Substitutions in a nanobody against a putative Bacteroidota endonuclease

The target, a putative endonuclease from Bacteroidota or possibly one domain of it: MKTLGTHNYYVYILTNKYKTVLYTGVTNDLKKRLYWHQNPEAIDKNFTFRYKCFFLIYFELFADIDTAIAREKQIKGWIRSKKDNLINEFNPKWKFLNDEI

The starting nanobody, numbered sequentially rather than by an antibody scheme: QVQLVESGGGLVQAGGTLKLSCAASGSISSFNVLAWYRQAPGKQRELVASIPAGILTYYADSVKGRFTISKDNAENTLYLRMNSLKPEDTAVYYCKASRPLPGGMYYYWGQGTQVTVSS

Predicted complex (target, then binder):
């Protein structure tokens, strides 16, 4: 996985198999976080497990945690069409990127 | 404040090859997406190829197998190698970079370089 510096923070978007539900998150370890989404401790309270949002379709890299958190909050507040536009520029075919990282 | 400058365009016969360069005034390793777009006369600007997150590659169906996008972080330069050029590839080609910063995603565009493919 490519990094930008001494600290790596990721803002990412997951979707379900049918690409109908989106989840936005932030982490310092994207591979570990993707595994956790598929294997949560409390499955009845975990959004991504409940809605099968296991598929990575977008991510951004940050060296600074405060910037990453601010970006994640910004994206979470967007309507679906704005999130779609962001994803379309990054990943026009909406491929599942889990094995690419 | 990043500047992008394209070069390498020109007139070429169908079947020919060109290599476009996009020199950045700063480090390209900090950009979330590096991309080439093109705009033909009377048409909307369209995505040709990109390097999302510095490790992925995307190609529009119309250029897949003929064009190759690449970058050189040490030289801060993005490239587009275009083989088997067709008249429909005629367009102004633009370099684009995107970077998430406080306040949102910031986009930077070059001024473009003309590619003309003659029959």

Every structure and every verdict on binding here came from computation, not from experiment.

Mutant 1. The nanobody received N32Q in CDR1 and Y107W in CDR3. N32 had rested against target F90, while Y107 lay along target E89 and hydrogen-bonded to it. The mutant came out behind in the prediction, and the starting sequence remained the parent. No reliable complex emerged. The bulkier tryptophan may have fitted poorly beside E89, but the two effects could not be separated.

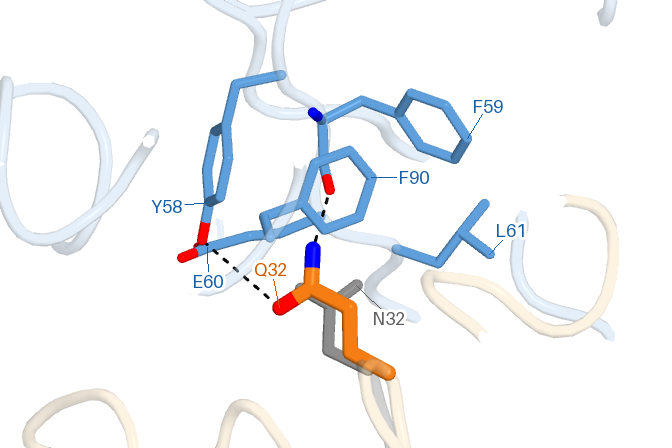
N32Q near target Y58, F59, E60 and F90, with the old side chain gray, the new one orange and target residues blue. In every panel, a dashed line is a polar contact in that particular model; only those that persist from model to model count as bonds in the text.

Mutant 2. Y58F removed the hydroxyl from a CDR2 tyrosine that lay against target P92 and K93. The prediction was essentially unchanged, so the parent sequence stayed. Phenylalanine kept the P92 contact and lost the one with K93, suggesting that the ring mattered more than the hydroxyl.

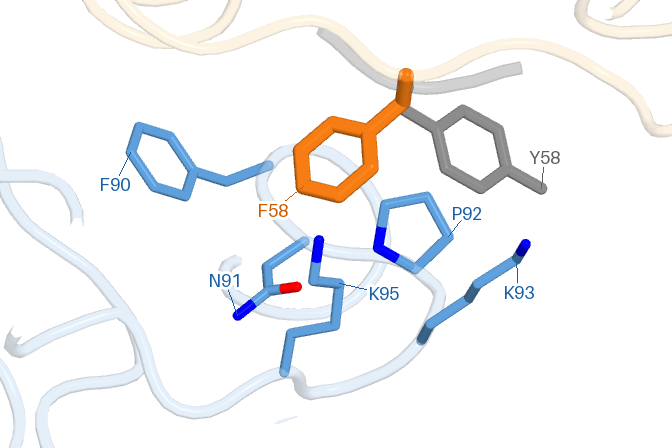
Nanobody Y58F with target F90, P92 and K93.

Mutant 3. N32Q was paired with P102G in CDR3. N32 had touched target F90, and P102 only grazed target T67. This mutant came out ahead in the prediction and became the parent sequence. Q32 kept F90, reached target E60, and hydrogen-bonded to target Y58 and the backbone of F59. The G102 backbone bonded to target Q74, and nanobody I55 picked up target M1. An extra methylene probably brought the amide within reach of the target strand, though a freer CDR3 could also have helped. The result made Y107W the likelier liability in mutant 1.

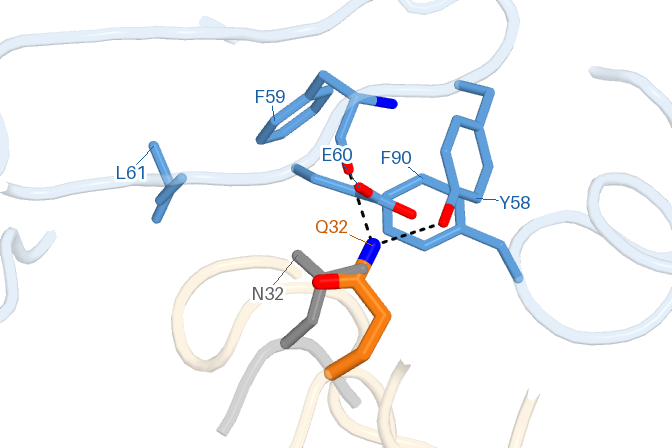
N32Q beside target Y58, F59, E60 and F90.

Mutant 4. P52I replaced the CDR2 proline that sat against target F90. In the prediction it fell far behind the parent sequence and was dropped. The nanobody could no longer be placed with confidence. Proline offers a compact nonpolar ring and restrains the backbone, and isoleucine may have disturbed either the fit against F90 or the shape of the loop.

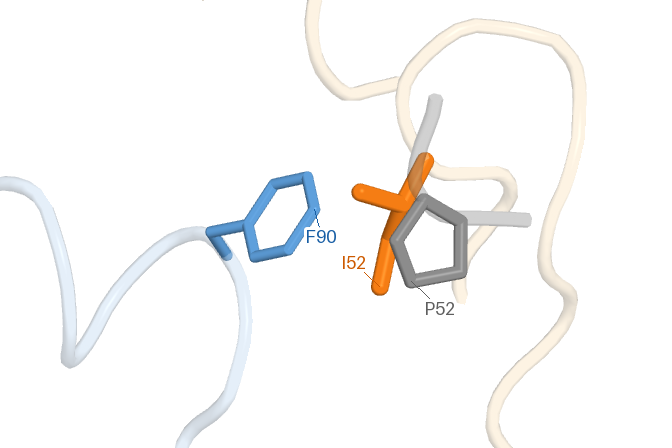
P52I next to target F90.

Mutant 5. Y107F took the hydroxyl off a tyrosine that, in this parent, leaned on target E89 without a hydrogen bond. The mutant finished about level in the prediction and was not retained. F107 still met E89, as did nanobody S98 and M105, with M105 also reaching target L86. The hydroxyl appeared dispensable, and the added contacts brought no evident gain.

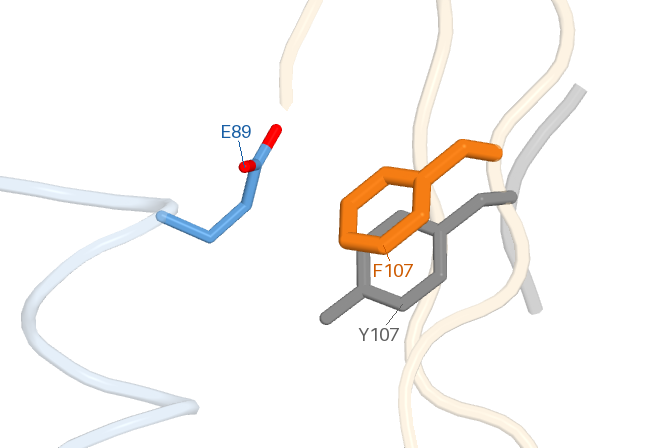
Y107F alongside target E89.

Mutant 6. A53M lengthened a small CDR2 side chain nestled against target F59 and F90. It came out behind in the prediction, leaving the parent sequence in place. Methionine kept both contacts and added target L61, so the contacts alone did not explain the setback. The cost of ordering a long, flexible side chain was one possibility.

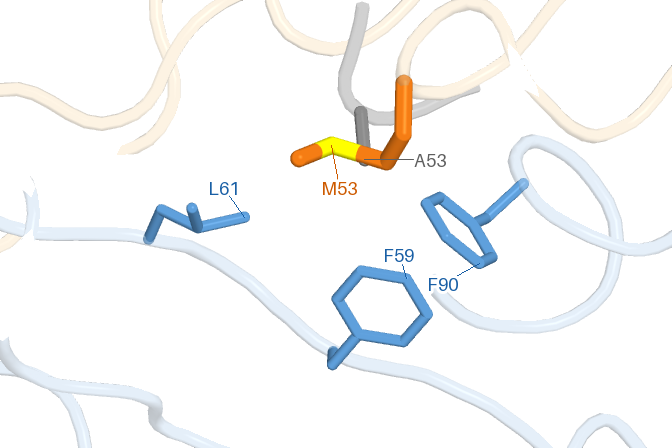
A53M among target F59, L61 and F90.

Mutant 7. G54A and G103S put side chains on two loop glycines. G54, in CDR2, had no consistent partner, and G103, in CDR3, brushed target Q74, W78 and K82. The prediction put the pair far behind, and neither was kept. No dependable binding mode was found. Glycine allows backbone angles that other residues resist, and either loop may have relied on that freedom.

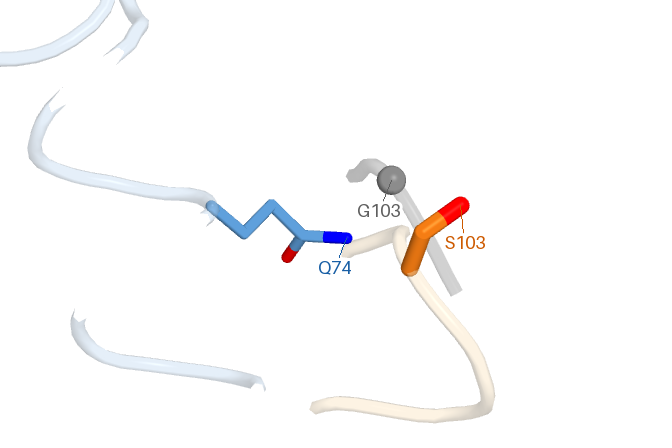
G103S, overlaid on the parent's pose, near target Q74.

Mutant 8. G104R introduced a long, positive side chain at a CDR3 position that only skimmed target R71. The mutant came out neither ahead nor behind to any real degree in the prediction, and the parent sequence stood. R104 found no lasting partner, and nanobody I55 lost target M1. The arginine probably pointed into solvent, where it mattered little.

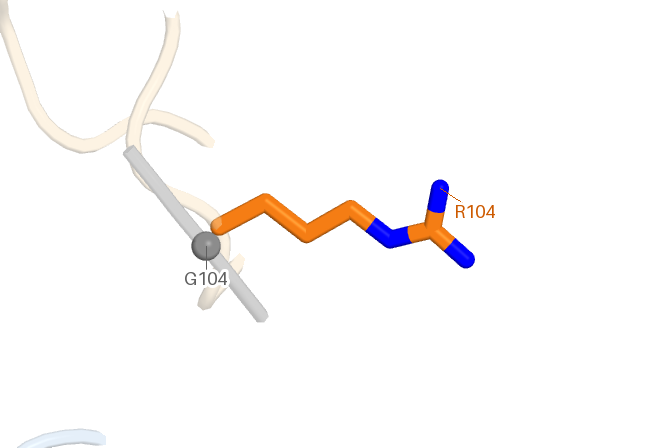
G104R, with the parent overlaid on the new pose and no target residue close enough to draw.

Mutant 9. I55W was combined with G103V. I55, in CDR2, had contacted target M1, and G103 lay lightly against target Q74, W78 and K82. This combination came out far behind in the prediction and was discarded. With no trustworthy complex, the cause stayed uncertain. Tryptophan may have been too large, or valine too restrictive for CDR3; both mutants that replaced G103 fared badly, but each carried another substitution.

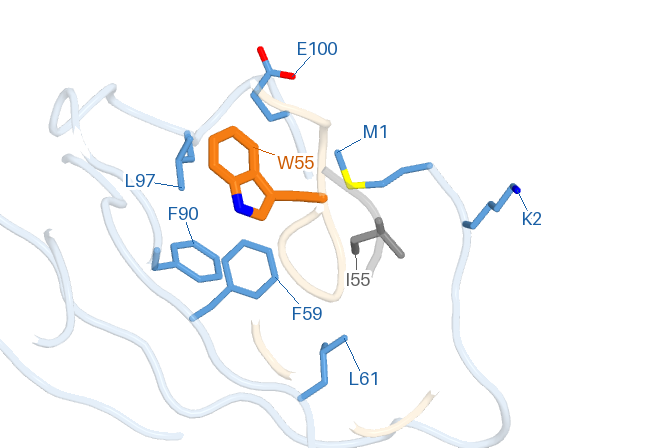
I55W, overlaid on the parent's pose, with target M1, F59, F90, L97 and E100.

Mutant 10. L56T and G102N altered CDR2 and CDR3 together. L56 had lain against target F59 and F90, and the G102 backbone had bonded to target Q74. The mutant moved ahead in the prediction and took over as the parent sequence. T56 hydrogen-bonded to target E100 through both backbone and side chain, while N102 had no regular partner. Nanobody I55 left target M1 for F90, L97 and E100, and A53 loosened from F59 and F90. CDR2 seemed to have resettled, with I55 covering the hydrophobic surface and threonine satisfying the nearby carboxylate. That pointed toward L56T, although it was never tested alone.

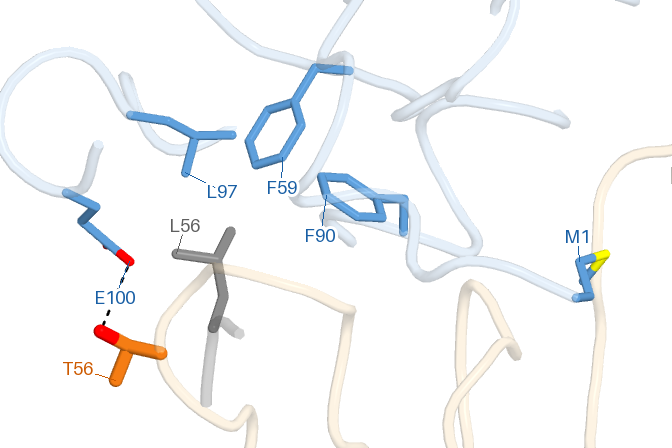
L56T with target F59, F90, L97 and E100.

Mutant 11. T56H and Y58K both changed CDR2, where T56 had bonded to target E100 and nanobody Y58 had covered target P92 and K93. The pair landed far behind in the prediction and was set aside. Its position on the target was unresolved. Histidine may not have reproduced threonine's bonding geometry, while lysine removed the aromatic ring and would have put a positive charge near K93.

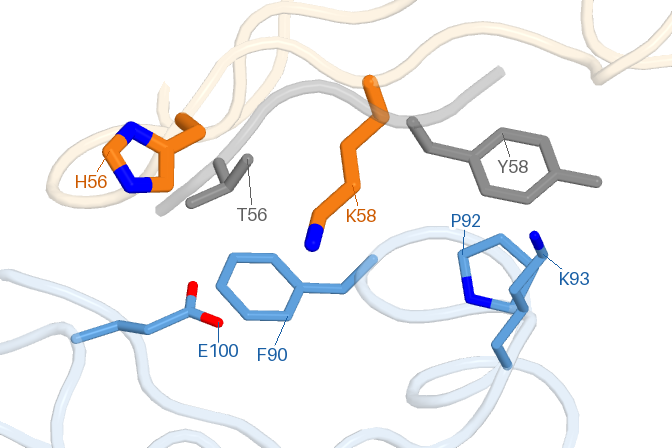
Nanobody T56H and Y58K with target F90, P92, K93 and E100.

Mutant 12. P52V was made together with L101R. P52 had contacted target F90, whereas L101, in CDR3, had no persistent contact. The prediction left this mutant far behind, so the parent sequence was kept. No convincing complex formed. Given mutant 4, losing the proline was the likelier cause, but the arginine could not be cleared.

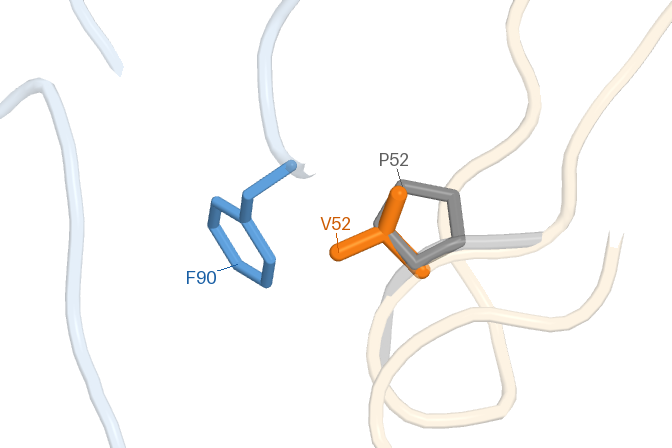
P52V, overlaid on the parent's pose, beside target F90.

Mutant 13. P52R and S98D placed charges where P52 had met target F90 and where S98, in CDR3, had hydrogen-bonded to target E89. The mutant came out far behind in the prediction and was rejected. It yielded no credible placement, and either substitution could have been responsible: arginine replaced a compact nonpolar ring, and aspartate would be expected to repel E89.

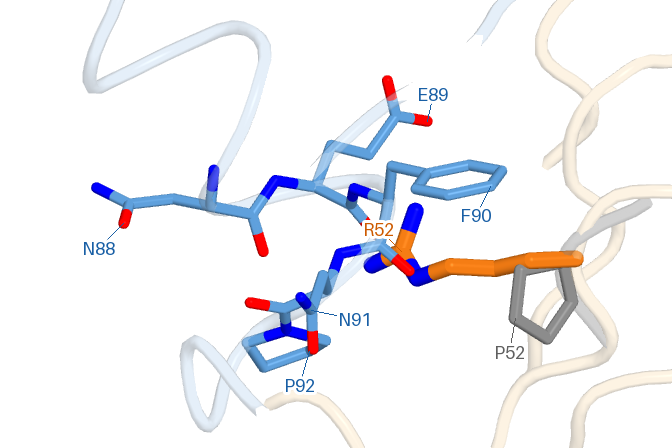
P52R, overlaid on the parent's pose, near target E89, F90 and P92.

Mutant 14. G54D and P100E added acidic side chains to the nanobody. G54 had made glancing contact with target F59 and E100, and P100, in CDR3, had rested on target E60. Far behind in the prediction, this mutant also left the parent sequence unchanged. The complex was too uncertain to read. Each new carboxylate would have sat near a target glutamate, and both substitutions could have altered loop shape.

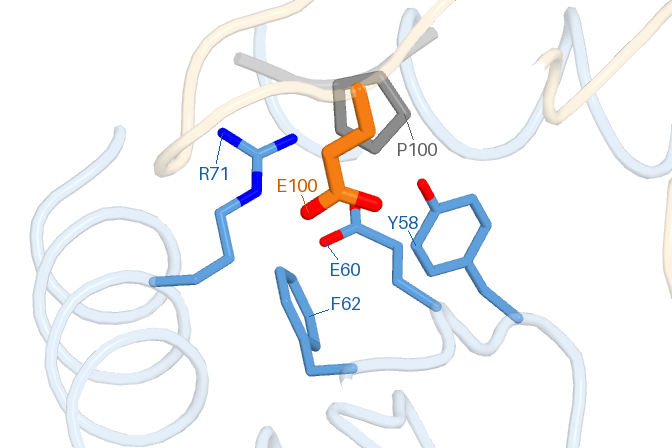
Nanobody P100E, overlaid on the parent's pose, with target Y58, E60, F62 and R71.

Mutant 15. I55Y replaced an isoleucine that by now sat among target F59, F90, L97 and E100. It came out far behind in the prediction and was not carried forward. The nanobody had no well-defined docking position. The site probably suited a compact aliphatic group better than a large aromatic ring, which also fitted the result with I55W.

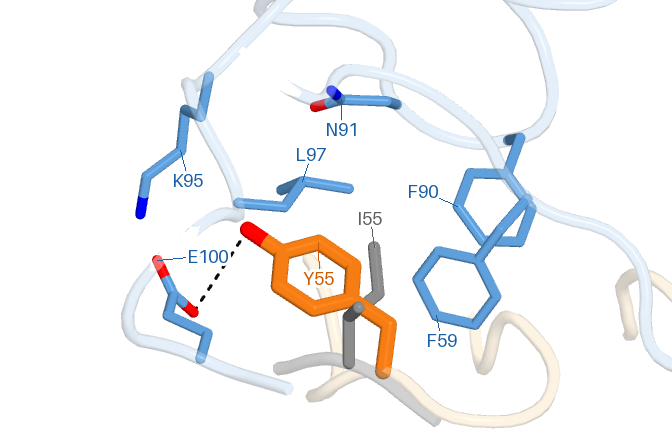
I55Y among target F59, F90, L97 and E100.

Mutant 16. P52V was tested alone, again removing the proline that touched target F90. The prediction placed it far behind the parent sequence, which was retained. Once more there was no reliable complex. Valine was thus enough to account for mutant 12, and since it is close to proline in size, ring shape or backbone restraint probably mattered more than bulk.

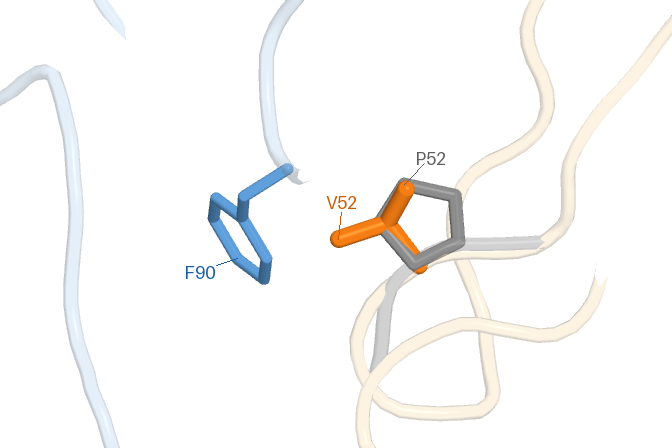
P52V, overlaid on the parent's pose, with target F90.

Mutant 17. A53I enlarged an alanine that was now only loosely in touch with target F59 and F90. The mutant came out ahead in the prediction and became the new parent sequence. I53 settled against target L61. Methionine had reached L61 too, in an earlier parent, without benefit, so the shorter, stiffer branched side chain may have filled this hydrophobic spot at less cost.

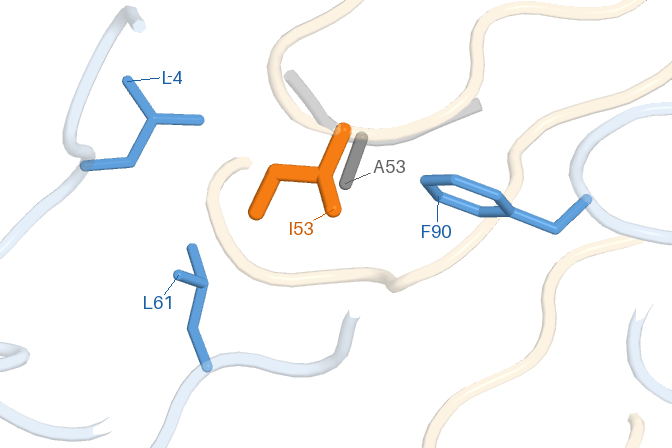
A53I with target L4, L61 and F90.

Mutant 18. I53M was paired with Y58A. I53 had contacted target L61, and nanobody Y58 had lain over target P92 and K93. Together they came out far behind in the prediction, and neither was adopted. M53 only brushed target F59, L61 and F90, and A58 had no stable contact, although nanobody M105 gained target L86. Weaker packing at both CDR2 positions was the likely cause, with the share of each unknown.

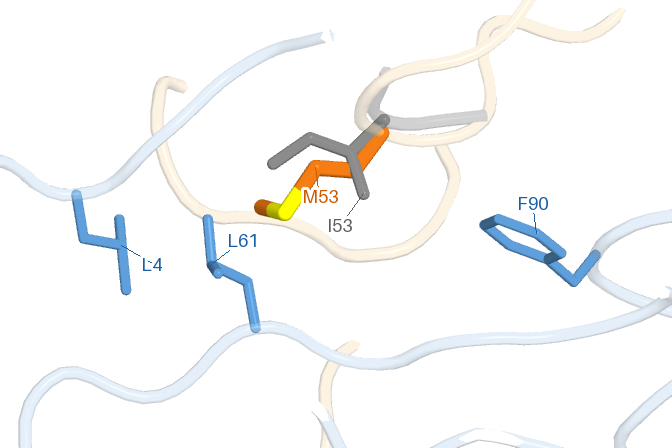
I53M near target L4, L61 and F90.

Mutant 19. Q32R replaced the glutamine that hydrogen-bonded to target Y58 and the F59 backbone and touched F90. In the prediction the mutant ended far behind, and the parent sequence stayed. R32 kept the backbone bond and F90 and lay against target E60, but formed no salt bridge. The bond to target Y58 disappeared, as did the contact between nanobody I53 and target L61. The longer side chain probably shifted the fit without a compensating charge interaction.

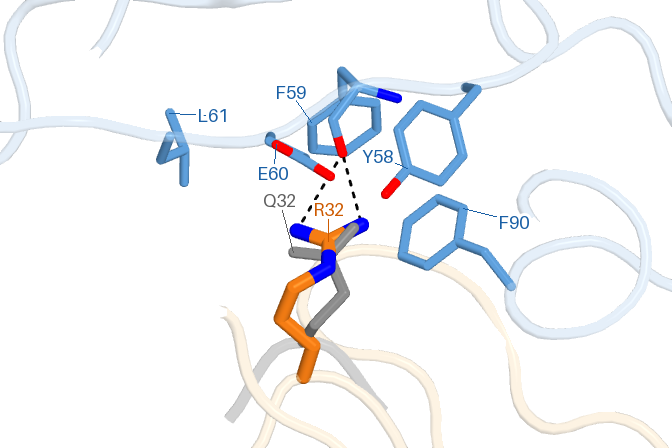
Q32R beside target Y58, F59, E60 and F90.

Mutant 17 was the best design overall, far ahead of the start in the prediction and with a confidently modelled interface. It carried N32Q, A53I, L56T and, by way of glycine, P102N.

Its sequence: QVQLVESGGGLVQAGGTLKLSCAASGSISSFQVLAWYRQAPGKQRELVASIPIGITTYYADSVKGRFTISKDNAENTLYLRMNSLKPEDTAVYYCKASRPLNGGMYYYWGQGTQVTVSS

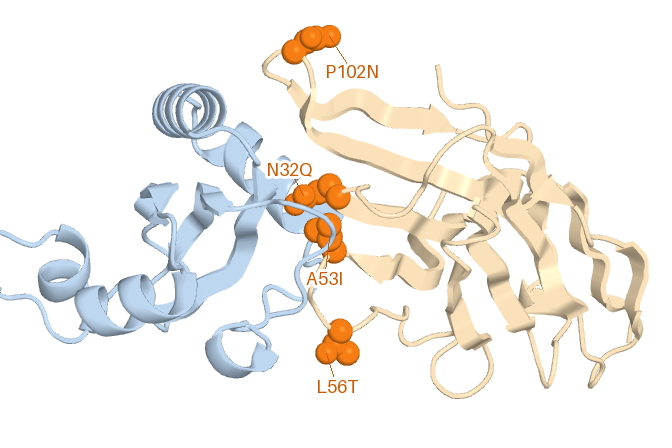
The final complex, with the target pale blue, the nanobody pale orange and the side chains that differ from the start as orange spheres.

Against this target, the predictions favored compact nonpolar side chains over the patch formed by target F59, L61, F90 and L97. Nanobody V33, P52 and I55 surrounded F90, and I53 extended the cover to L61. Proline was preferred at 52 and isoleucine at 53 and 55. An aromatic ring at nanobody position 58, tyrosine or phenylalanine, suited target P92, which framework L47 also touched.

Around that patch, the favored designs used neutral hydrogen-bonding groups of the right length: Q32 for target Y58 and the F59 backbone, and T56 for target E100. Both arrived alongside substitutions at 102, so their separate contributions remained inferred. Target E89 was met by a salt bridge from nanobody K96, a hydrogen bond from S98 and the ring at 107. Nanobody D61 paired with target K93, P100 rested on target E60, and the G103 backbone bonded to target Q74. Neither K96 nor D61 was varied.

The predictions argued against replacing P52, and against arginine at 32, methionine at 53 or a large aromatic at 55. On the weaker evidence of paired substitutions, they also disfavored acids facing the target's glutamates, loss of the ring at 58, tryptophan at 107, and side chains on G54 or G103. Additional contacts did not by themselves improve predicted binding; the shape and reach of each side chain appeared to count for more.